# Reading a binding site through its mutations: an antibody Fv against a PLAT domain

The target is a PLAT domain-containing protein from Spirurina, a group of parasitic nematodes. The binder is an antibody Fv, with a heavy chain (HC) and a light chain (LC), each numbered sequentially from its first residue.

Target: MVKSPYFGLGIIDCAYSVVVRTSNKENAGTTANIFVQLTDVEGMQTDKVRLKCSISHRKKFQRGHSDLFLLIEQNPLSKLKSLEVWHEKKGDCKPWLLHSVYIIEHMHHILYQFPCHKWLGDDPDDLVIFSFAKKIMLLRHKNQKD

Starting Fv: VH: QVQLQQSGPGLVKPSGTLSLTCAVSGASVTGYHDWSWVRQSPGRGLEWIGGIDYDGNTYYSPSLKSRVTMSVDQPKNQFSLHLTSVTAADTAVYYCARKTSKGLYWGQGTLVTVSS VL: DIQLTQSPSSLSVSVGDRVTITCRASQAINILLAWYQQKPGKAPKLLLYAASRRPSGVPSRFSGSGSGTDFTLTISSLQPEDFATYYCQHNDDVSFFGGGTKVEIK

Here is the predicted structure of the unmutated complex.
């Protein structure tokens, strides 16, 4: 059963949020379009969502930054199976050194952490696929902000 | 385009060291890319030997780990494979490759024969 | 260690046939599976990645499916240039290959 995906002080109708951490290395950032897509164990998927508006930073995907994105208007899935992160190479966009990705599943108050440490964007349609079988932590929600 | 050109001797004596080099063009060997070595023999098929990432971390096949070393030569824009204490079982075609999240993009291959 | 078992080990087929090759992993690998085509005397060529995706330049007659442990490569209508050996690979930090499937002319 899916309950309201709202959390914190704002009322945001979303089931998932993603935090994307760009490595703090020279030239790690990118201006490319970055997309994510979640898939559950039954094969149902979110849309291929462009990570467009960072809540945490004005300019997204800069070296050393953690960018928070809300995956609005995405229907909740069953047990999550995989996450795809996609780098769309357009023109002279530079490769991107992805440090890690976090998925927040708001319904169950779960935070998943995916270490990466890989360059994306050398080839057209470059991507990374993460398996939720390696989830790192269960985050208990206590109505407080850290 | 990233291109790979292999070099190294095609004959190695038993108990010696197999040494191969892969020259990279179209990209820096220490830039954005991960590199790998794979070998192929009639009796064992394709066998991943190991890899080296953009940061220089190495990953070796458990079955070969005690005998294998990989390295990067940044000035020459090359990466290399060394396999020690070779036997006839190490006779194979050796490939260098660029490793990506999609898979491998292979060099031309080098037949290495271990024989007296 | 992950073991990949391909079946069949060889096929004798005719131009125009539908070809199905399977790859079974000893433990779940999600969709982290690539397929390669290798012609005699040549290096393997990436054919499919992420179980089902085609790189640029790979004909649409090649398709893939599967997730977890069971994966399939399908050639919808075999062409003369498709006689080759096909390999699956679990593409992760440590890589493993299947034993190969040789597709031969009947």
């Amino acid at each position: 059963m899916v309950k309201s995906p709202y959390f914190g002080l704002g009322i945001i109708d979303c089931a998932y949020s993603v935090v994307v951490r760009t490595s703090n290395k020279e030239n790690a950032g990118t201006t490319a379009n970055i997309f994510v897509q979640l898939t559950d164990v039954e094969g149902m998927q979110t849309d291929k969502v462009r990570l467009k508006c960072s809540i945490s930073h004005r300019k997204k995907f800069q070296r050393g930054h953690s960018d928070l994105f809300l995956l609005i208007e995405q229907n909740p899935l069953s047990k999550l199976k995989s996450l795809e992160v996609w780098h769309e190479k357009k023109g002279d966009c530079k490769p991107w050194l992805l440090h890690s990705v976090y998925i927040i599943e708001h319904m169950h108050h779960i935070l998943y952490q995916f270490p990466c440490h890989k360059w994306l964007g050398d080839d057209p349609d470059d991507l990374v696929i993460f398996s939720f079988a390696k989830k790192i932590m269960l985050l208990r929600h206590k109505n407080q902000k850290d | 385009q990233v291109q790979l050109q292999q070099s190294g001797p095609g004959l190695v004596k038993p108990s010696g060291t197999l040494s191969l080099t892969c020259a990279v063009s179209g990209a820096s060997v220490t830039g954005y890319h991960d590199w790998s070595w794979v070998r192929q023999s009639p009796g064992r098929g394709l066998e991943w030997i190991g890899g080296i990432d953009y940061d220089g971390n190495t990953y070796y096949s458990p079955s070969l780990k005690s005998r294998v070393t990989m390295s990067v030569d940044q000035p020459k824009n090359q990466f290399s494979l060394h396999l020690t204490s070779v036997t006839a079982a190490d006779t194979a075609v050796y490939y260098c490759a660029r490793k990506t999240s999609k898979g491998l993009y292979w060099g031309q291959g080098t037949l290495v024969t271990v024989s007296s | 260690d992950i073991q990949l078992t391909q079946s069949p080990s060889s096929l004798s087929v005719s131009v125009g046939d539908r070809v199905t090759i399977t790859c079974r992993a000893s433990q779940a690998i999600n969709i982290l599976l690539a397929w390669y085509q290798q012609k005699p005397g040549k290096a393997p060529k990436l054919l499919l990645y992420a179980a089902s995706r085609r790189p640029s330049g790979v004909p649409s007659r090649f398709s893939g499916s599967g997730s977890g442990t069971d994966f399939t490569l399908t050639i919808s209508s075999l062409q003369p240039e498709d006689f080759a050996t096909y390999y699956c690979q679990h593409n992760d930090d440590v890589s493993f290959f299947g034993g190969g499937t040789k597709v031969e002319i009947k």

Every structure and every outcome below is computed by a prediction model; nothing here has been measured at the bench.

The modelled site lies mostly on strands and a neighbouring loop of the target. Its centre is greasy, with Trp119, Leu97, Leu127 and Ile129. Beside that runs an acidic stretch, Asp122, Asp123 and Asp126, while Lys81 and Lys118 add positive charge.

In the starting pose, HC Tyr32 and Tyr54 cover the Trp119 area, HC Arg98 faces the acidic loop, and the light chain sits over Ile129, Glu84 and the lysines. Each round mutates the incumbent, the best design so far, and a variant replaces it only if it is predicted to bind better.

## 1. HC Y54W/R98G

HC Tyr54 packs against target Leu97, His117 and Trp119, and its side chain hydrogen-bonds to the backbone of His117. HC Arg98 forms salt bridges with Asp122 and Asp123. Y54W enlarges the aromatic ring; R98G removes a charged side chain.

Placed in the incumbent, Y54W/R98G is predicted to shift binding unfavorably, and by a large margin. The starting design stays. The model finds no pose it trusts, so there are no new contacts to read. Losing Arg98's positive charge beside two aspartates may contribute, but the pair cannot be separated.

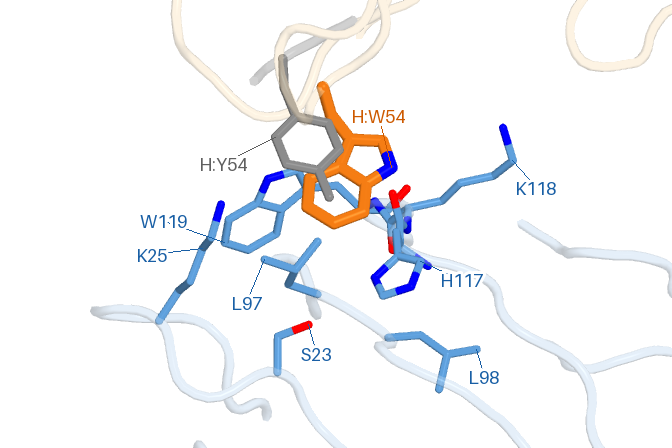
HC Y54W laid onto the earlier design's pose, with the old side chain gray, the new one orange, and target residues including Leu97, His117 and Trp119 blue. Here and below, any dashes link polar atoms that lie close in one sampled model; a bond that most other predictions lack is treated as absent in the text.

## 2. HC Y32F/S101D

HC Tyr32 packs against target Pro95 and Trp119. HC Ser101 hydrogen-bonds to Asp126 and to the backbone of Leu127. Y32F removes only a hydroxyl; S101D introduces a negative charge.

Predicted affinity flag for Y32F/S101D: DOWN, steeply. The incumbent is unchanged. Again the model settles on no reliable pose. A plausible contributor is repulsion between the new aspartate and target Asp126, though Y32F may share the blame.

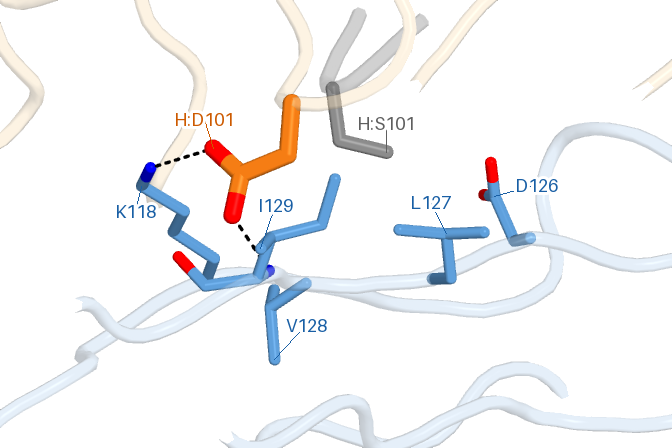
HC S101D beside target residues Lys118, Asp126, Leu127, Val128 and Ile129.

## 3. HC D53Y/S101N

HC Asp53 has no steady contact with the target. Ser101 has the hydrogen bonds described in round 2, and this time it becomes a neutral amide.

With D53Y/S101N applied, contact with the target should strengthen. The variant becomes the incumbent. The pose shifts: Asn101 hydrogen-bonds to Asp126 and to the backbone of Trp119, and also packs against Asp126. HC Lys102 now packs against Asp123, while HC Asp55 loses its salt bridge with Lys25. Tyr53 still makes no steady contact. Asn101 is polar without adding negative charge, which probably suits this acidic spot, but D53Y came along and its share is unknown.

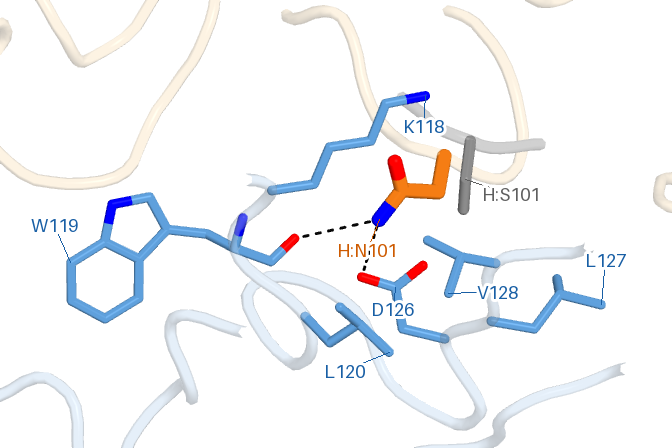
HC S101N with target residues Lys118, Trp119, Leu120, Asp126, Leu127 and Val128.

## 4. LC I31L

LC Ile31 packs against target Ile129. Leucine is the same size and equally greasy, with its branch in a different place.

I31L, on its own in the incumbent, is predicted to leave binding about where it was, so the incumbent stays. Leu31 still packs against Ile129, although HC Asn101 no longer packs against Asp126. The likely reason for the flat result is that one aliphatic side chain has replaced another.

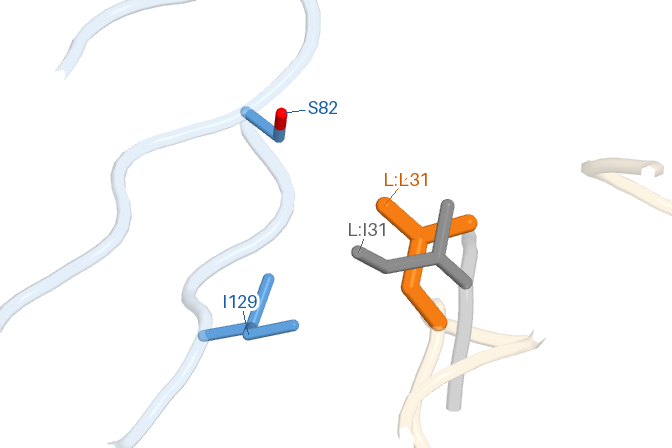
LC I31L near target Ser82 and Ile129, with the old binder laid onto the new pose.

## 5. HC R98Y with LC I31W

This round changes both chains. HC Arg98 has its salt bridges with Asp122 and Asp123, and LC Ile31 its packing on Ile129. Each is replaced by a large aromatic residue.

Predicted affinity flag for HC R98Y with LC I31W: DOWN, by a wide margin. The incumbent holds. The modelled pose is a different one, in which neither Tyr98 nor Trp31 keeps a steady contact. Tyrosine cannot replace arginine's charge, and tryptophan may be too bulky beside Ile129; the model does not show which matters more.

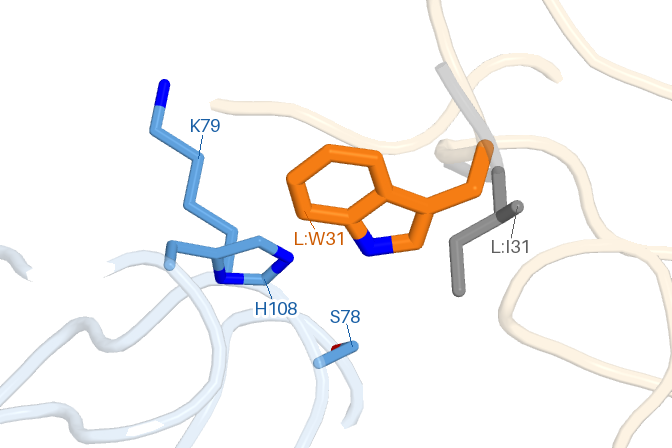
LC I31W near target Ser78, Lys79 and His108, with the old binder laid onto the new pose.

## 6. HC Y54L/N101E

HC Tyr54 still packs against Leu97, His117 and Trp119 and bonds to the His117 backbone. HC Asn101 has its hydrogen bonds to Asp126 and the Trp119 backbone. Y54L gives up the aromatic ring and hydroxyl; N101E adds a negative charge.

With Y54L/N101E applied, contact with the target should weaken severely, and the incumbent is kept. No dependable pose emerges. Glutamate beside Asp126 would be expected to repel, and leucine cannot make tyrosine's side-chain hydrogen bond; either loss could be at work.

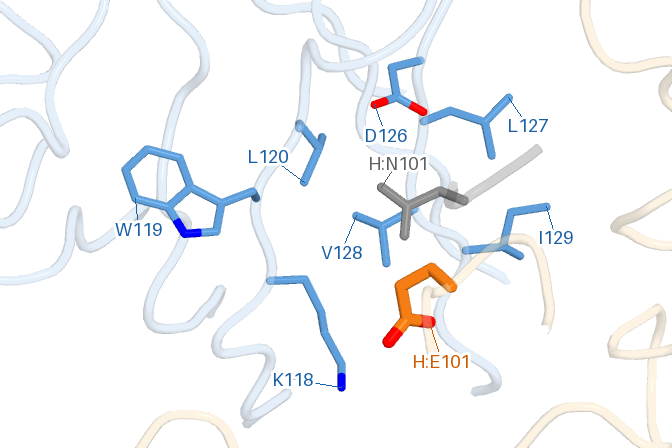
HC N101E with target residues including Trp119, Asp126, Leu127 and Ile129.

## 7. HC Y105I with LC R53K

HC Tyr105 hydrogen-bonds to target Asp123 and packs against it. LC Arg53 forms a salt bridge with Glu84 and packs against Trp86, but also sits close to the like-charged Lys48. One mutation swaps an aromatic for an aliphatic residue; the other keeps the positive charge on a different side chain.

HC Y105I with LC R53K is predicted to shift binding favorably, and the pair is carried forward. Ile105 makes no steady contact. LC Lys53 keeps Glu84 and Trp86 and adds packing on Leu127, while HC Lys102 moves its packing from Asp123 to Leu127. Easing the crowding of positive charge near Lys48 may help, but the contacts do not show how much each mutation contributes.

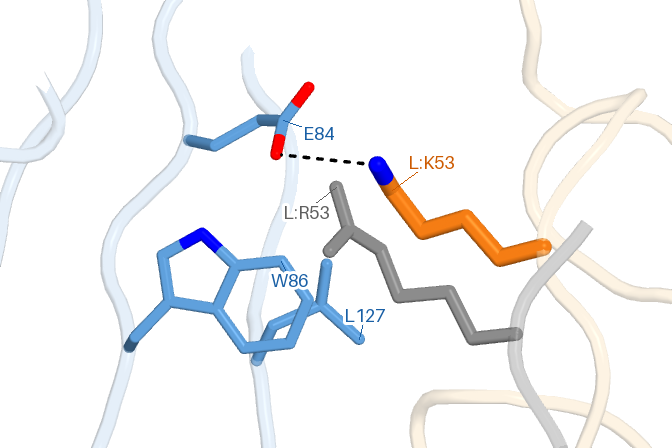
LC R53K with target residues Glu84, Trp86 and Leu127.

## 8. HC Y32R

HC Tyr32 packs against Pro95 and Trp119, with the acidic loop nearby. Y32R, made alone, trades an aromatic ring for a long, positively charged side chain.

Predicted affinity flag for Y32R: UP. It becomes part of the incumbent. Arg32 keeps the packing on Pro95 and Trp119, then adds packing and a salt bridge to Asp122. HC His33 gives up its hydrogen bond to Asp122. The new charge pairing is the likely source of the gain.

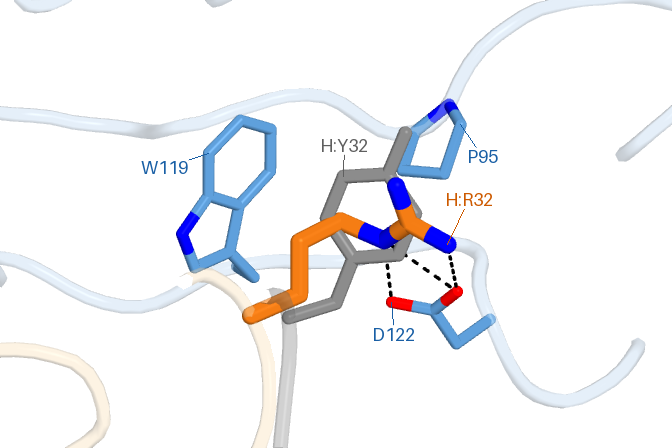
HC Y32R with target residues Pro95, Trp119 and Asp122.

## 9. HC R32G with LC N30G

HC Arg32 has the contacts just described. LC Asn30 hydrogen-bonds to Ser131 and to the backbone of Lys81, and packs against Ser131. Both side chains are cut back to glycine.

With HC R32G and LC N30G applied, contact with the target should weaken drastically; the incumbent remains. Each glycine keeps only a marginal touch, on Trp119 and Ser131 respectively. His33 recovers its bond to Asp122, but HC Lys102 loses its bond to the Pro124 backbone. Glycine has no side chain to replace what was removed, which probably explains much of the drop, without dividing it between the two sites.

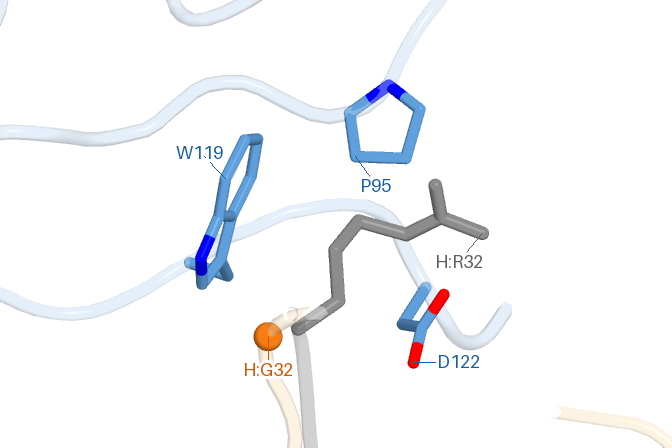
HC R32G with target residues Pro95, Trp119 and Asp122.

## 10. HC R32E with LC I31V

R32E reverses the charge at the position that pairs with Asp122. I31V trims the light-chain residue packed on Ile129.

HC R32E with LC I31V is predicted to shift binding unfavorably, and far so. The incumbent stays. The pose shifts, and Glu32 instead bridges to Lys25 and packs against Leu97. HC Tyr54 loses Leu97 and its bond to the His117 backbone, and Val31 only grazes Ile129. A negative side chain is probably repelled by Asp122.

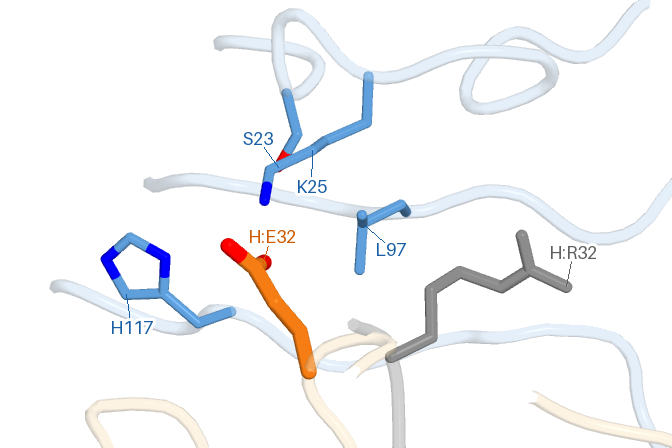
HC R32E near target Ser23, Lys25, Leu97 and His117, with the old binder laid onto the new pose.

## 11. HC Y54K/K102I

HC Tyr54 has its usual packing and backbone bond. HC Lys102 hydrogen-bonds to the backbone of Pro124 and packs against Leu127. Y54K replaces an aromatic with a charge; K102I does away with one.

Predicted affinity flag for Y54K/K102I: DOWN. The incumbent is retained. Lys54 holds only Trp119. Ile102 packs against Asp125 and Leu127 without the Pro124 bond. New light-chain contacts to Asp125, from Tyr49 and Ser56, do not make up the difference. Lysine lacks tyrosine's flat aromatic surface, a probable part of the loss.

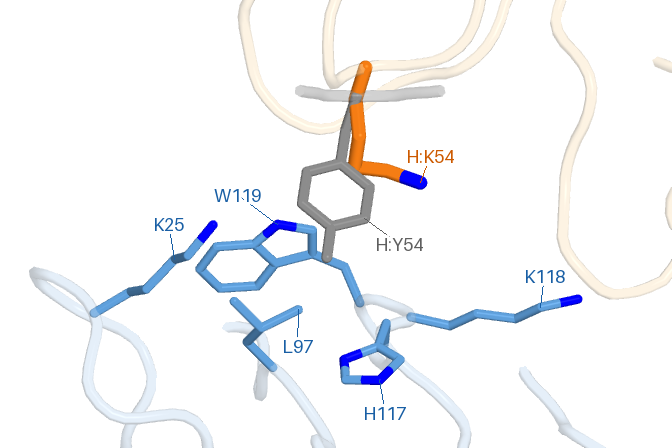
HC Y54K with target residues Lys25, Leu97, His117, Lys118 and Trp119.

## 12. HC G31D with LC I31V

The backbone of HC Gly31 hydrogen-bonds to Trp119. G31D adds an acidic side chain there, and LC I31V returns with a different partner.

With HC G31D and LC I31V applied, contact with the target should persist about unchanged, so the incumbent is kept. Asp31 has no steady contact, yet Val31 still packs against Ile129. The lost backbone bond does not register in the prediction, and the contacts do not say why.

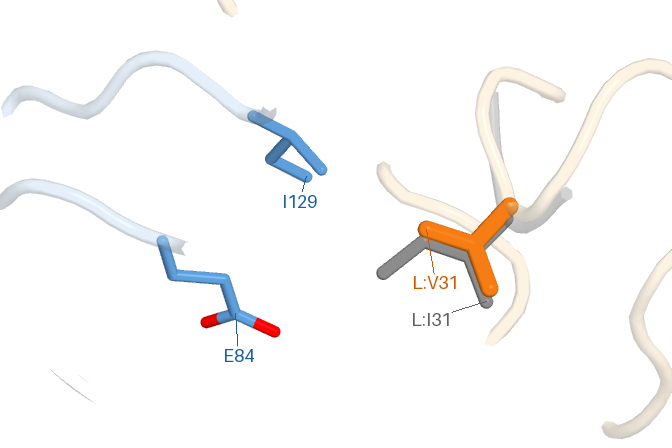
LC I31V with target residues Glu84 and Ile129.

## 13. HC R32F/Y54N

R32F puts an uncharged aromatic where Arg32 meets Pro95, Trp119 and Asp122. Y54N replaces Tyr54 with a small polar side chain.

R32F/Y54N is predicted to shift binding strongly in the unfavorable direction, and the incumbent stands. Phe32 keeps Pro95 and Trp119 but not Asp122. Asn54 has just a hydrogen bond to Trp119. His33 and Arg98 both pick up Asp122, without rescuing the prediction. Lost charge at 32 and lost aromatic surface at 54 are both reasonable causes.

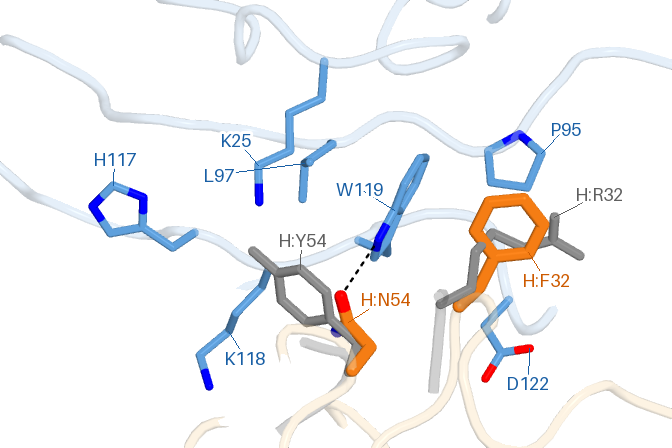
HC R32F and Y54N with target residues including Pro95, Leu97, His117, Trp119 and Asp122.

## 14. HC R32K

R32K is a single mutation that keeps the positive charge but changes the group carrying it.

Predicted affinity flag for R32K: DOWN. The incumbent is unchanged. Lys32 packs against Trp119 alone, losing Pro95 and the salt bridge to Asp122, and Tyr54 drops its bond to the His117 backbone. Positive charge by itself seems not to be enough here; arginine's larger, flatter end group may suit the site better.

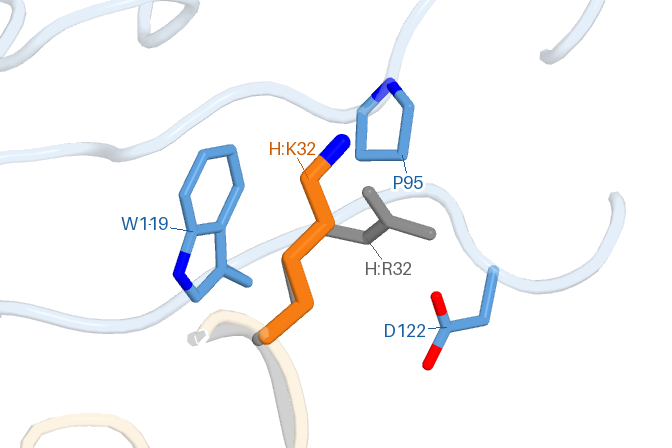
HC R32K with target residues Pro95, Trp119 and Asp122.

## 15. LC I31V

Valine at LC 31 is now tested alone, one carbon shorter than the isoleucine that packs on Ile129.

With I31V applied, contact with the target should persist about unchanged, and the incumbent stays. Val31 still packs against Ile129, presumably because it remains greasy and close in size.

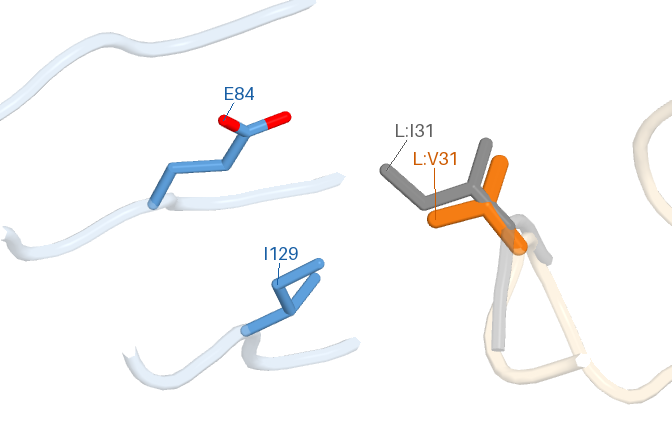
LC I31V alone, with target residues Glu84 and Ile129.

## The final design

The overall best is the design from round 8, carrying HC Y32R/D53Y/S101N/Y105I and LC R53K. It is predicted to bind far better than the start, with a confidently modelled interface.

Final Fv: VH: QVQLQQSGPGLVKPSGTLSLTCAVSGASVTGRHDWSWVRQSPGRGLEWIGGIYYDGNTYYSPSLKSRVTMSVDQPKNQFSLHLTSVTAADTAVYYCARKTNKGLIWGQGTLVTVSS VL: DIQLTQSPSSLSVSVGDRVTITCRASQAINILLAWYQQKPGKAPKLLLYAASKRPSGVPSRFSGSGSGTDFTLTISSLQPEDFATYYCQHNDDVSFFGGGTKVEIK

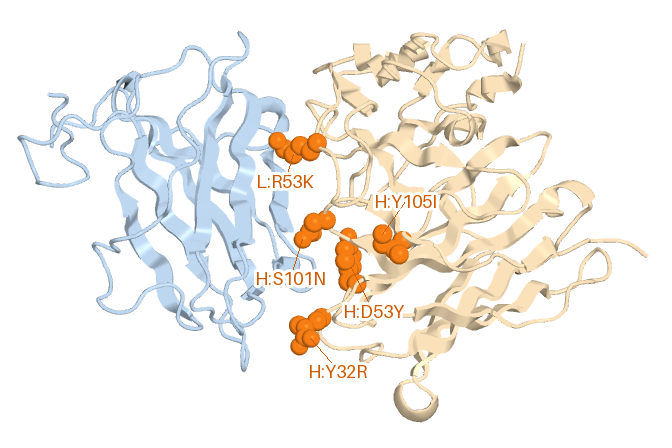
The whole final complex, with the target pale blue, the binder pale orange, and the side chains that differ from the start shown as orange spheres.

## What this target wants from a binder

The predictions favor arginine at HC 32, where it can pack on Pro95 and Trp119 and pair with Asp122. Tyrosine ranked lower, and so did lysine when tested alone. Glycine, glutamate and phenylalanine fared far worse, though always alongside another mutation.

At HC 54, they favor keeping tyrosine over Leu97, His117 and Trp119. Tryptophan, leucine, lysine and asparagine all came out worse, but never as single changes.

HC 101, facing Asp126, appears to want a small, neutral polar side chain. Asparagine arrived with an improvement, and the acidic replacements with steep losses, each in a pair. HC Arg98 looks worth keeping for its pairing with the acidic loop, with the same caution.

On the light chain, position 31 needs a modest aliphatic residue against Ile129: isoleucine, leucine and valine are predicted to be nearly equivalent, while tryptophan appeared only in a failed pair. A positive residue at LC 53 suits Glu84, and lysine is the version in the best design.

Above all, the predictions advise against placing negative charge beside Asp122 or Asp126, and against stripping away the side chains that cover Trp119.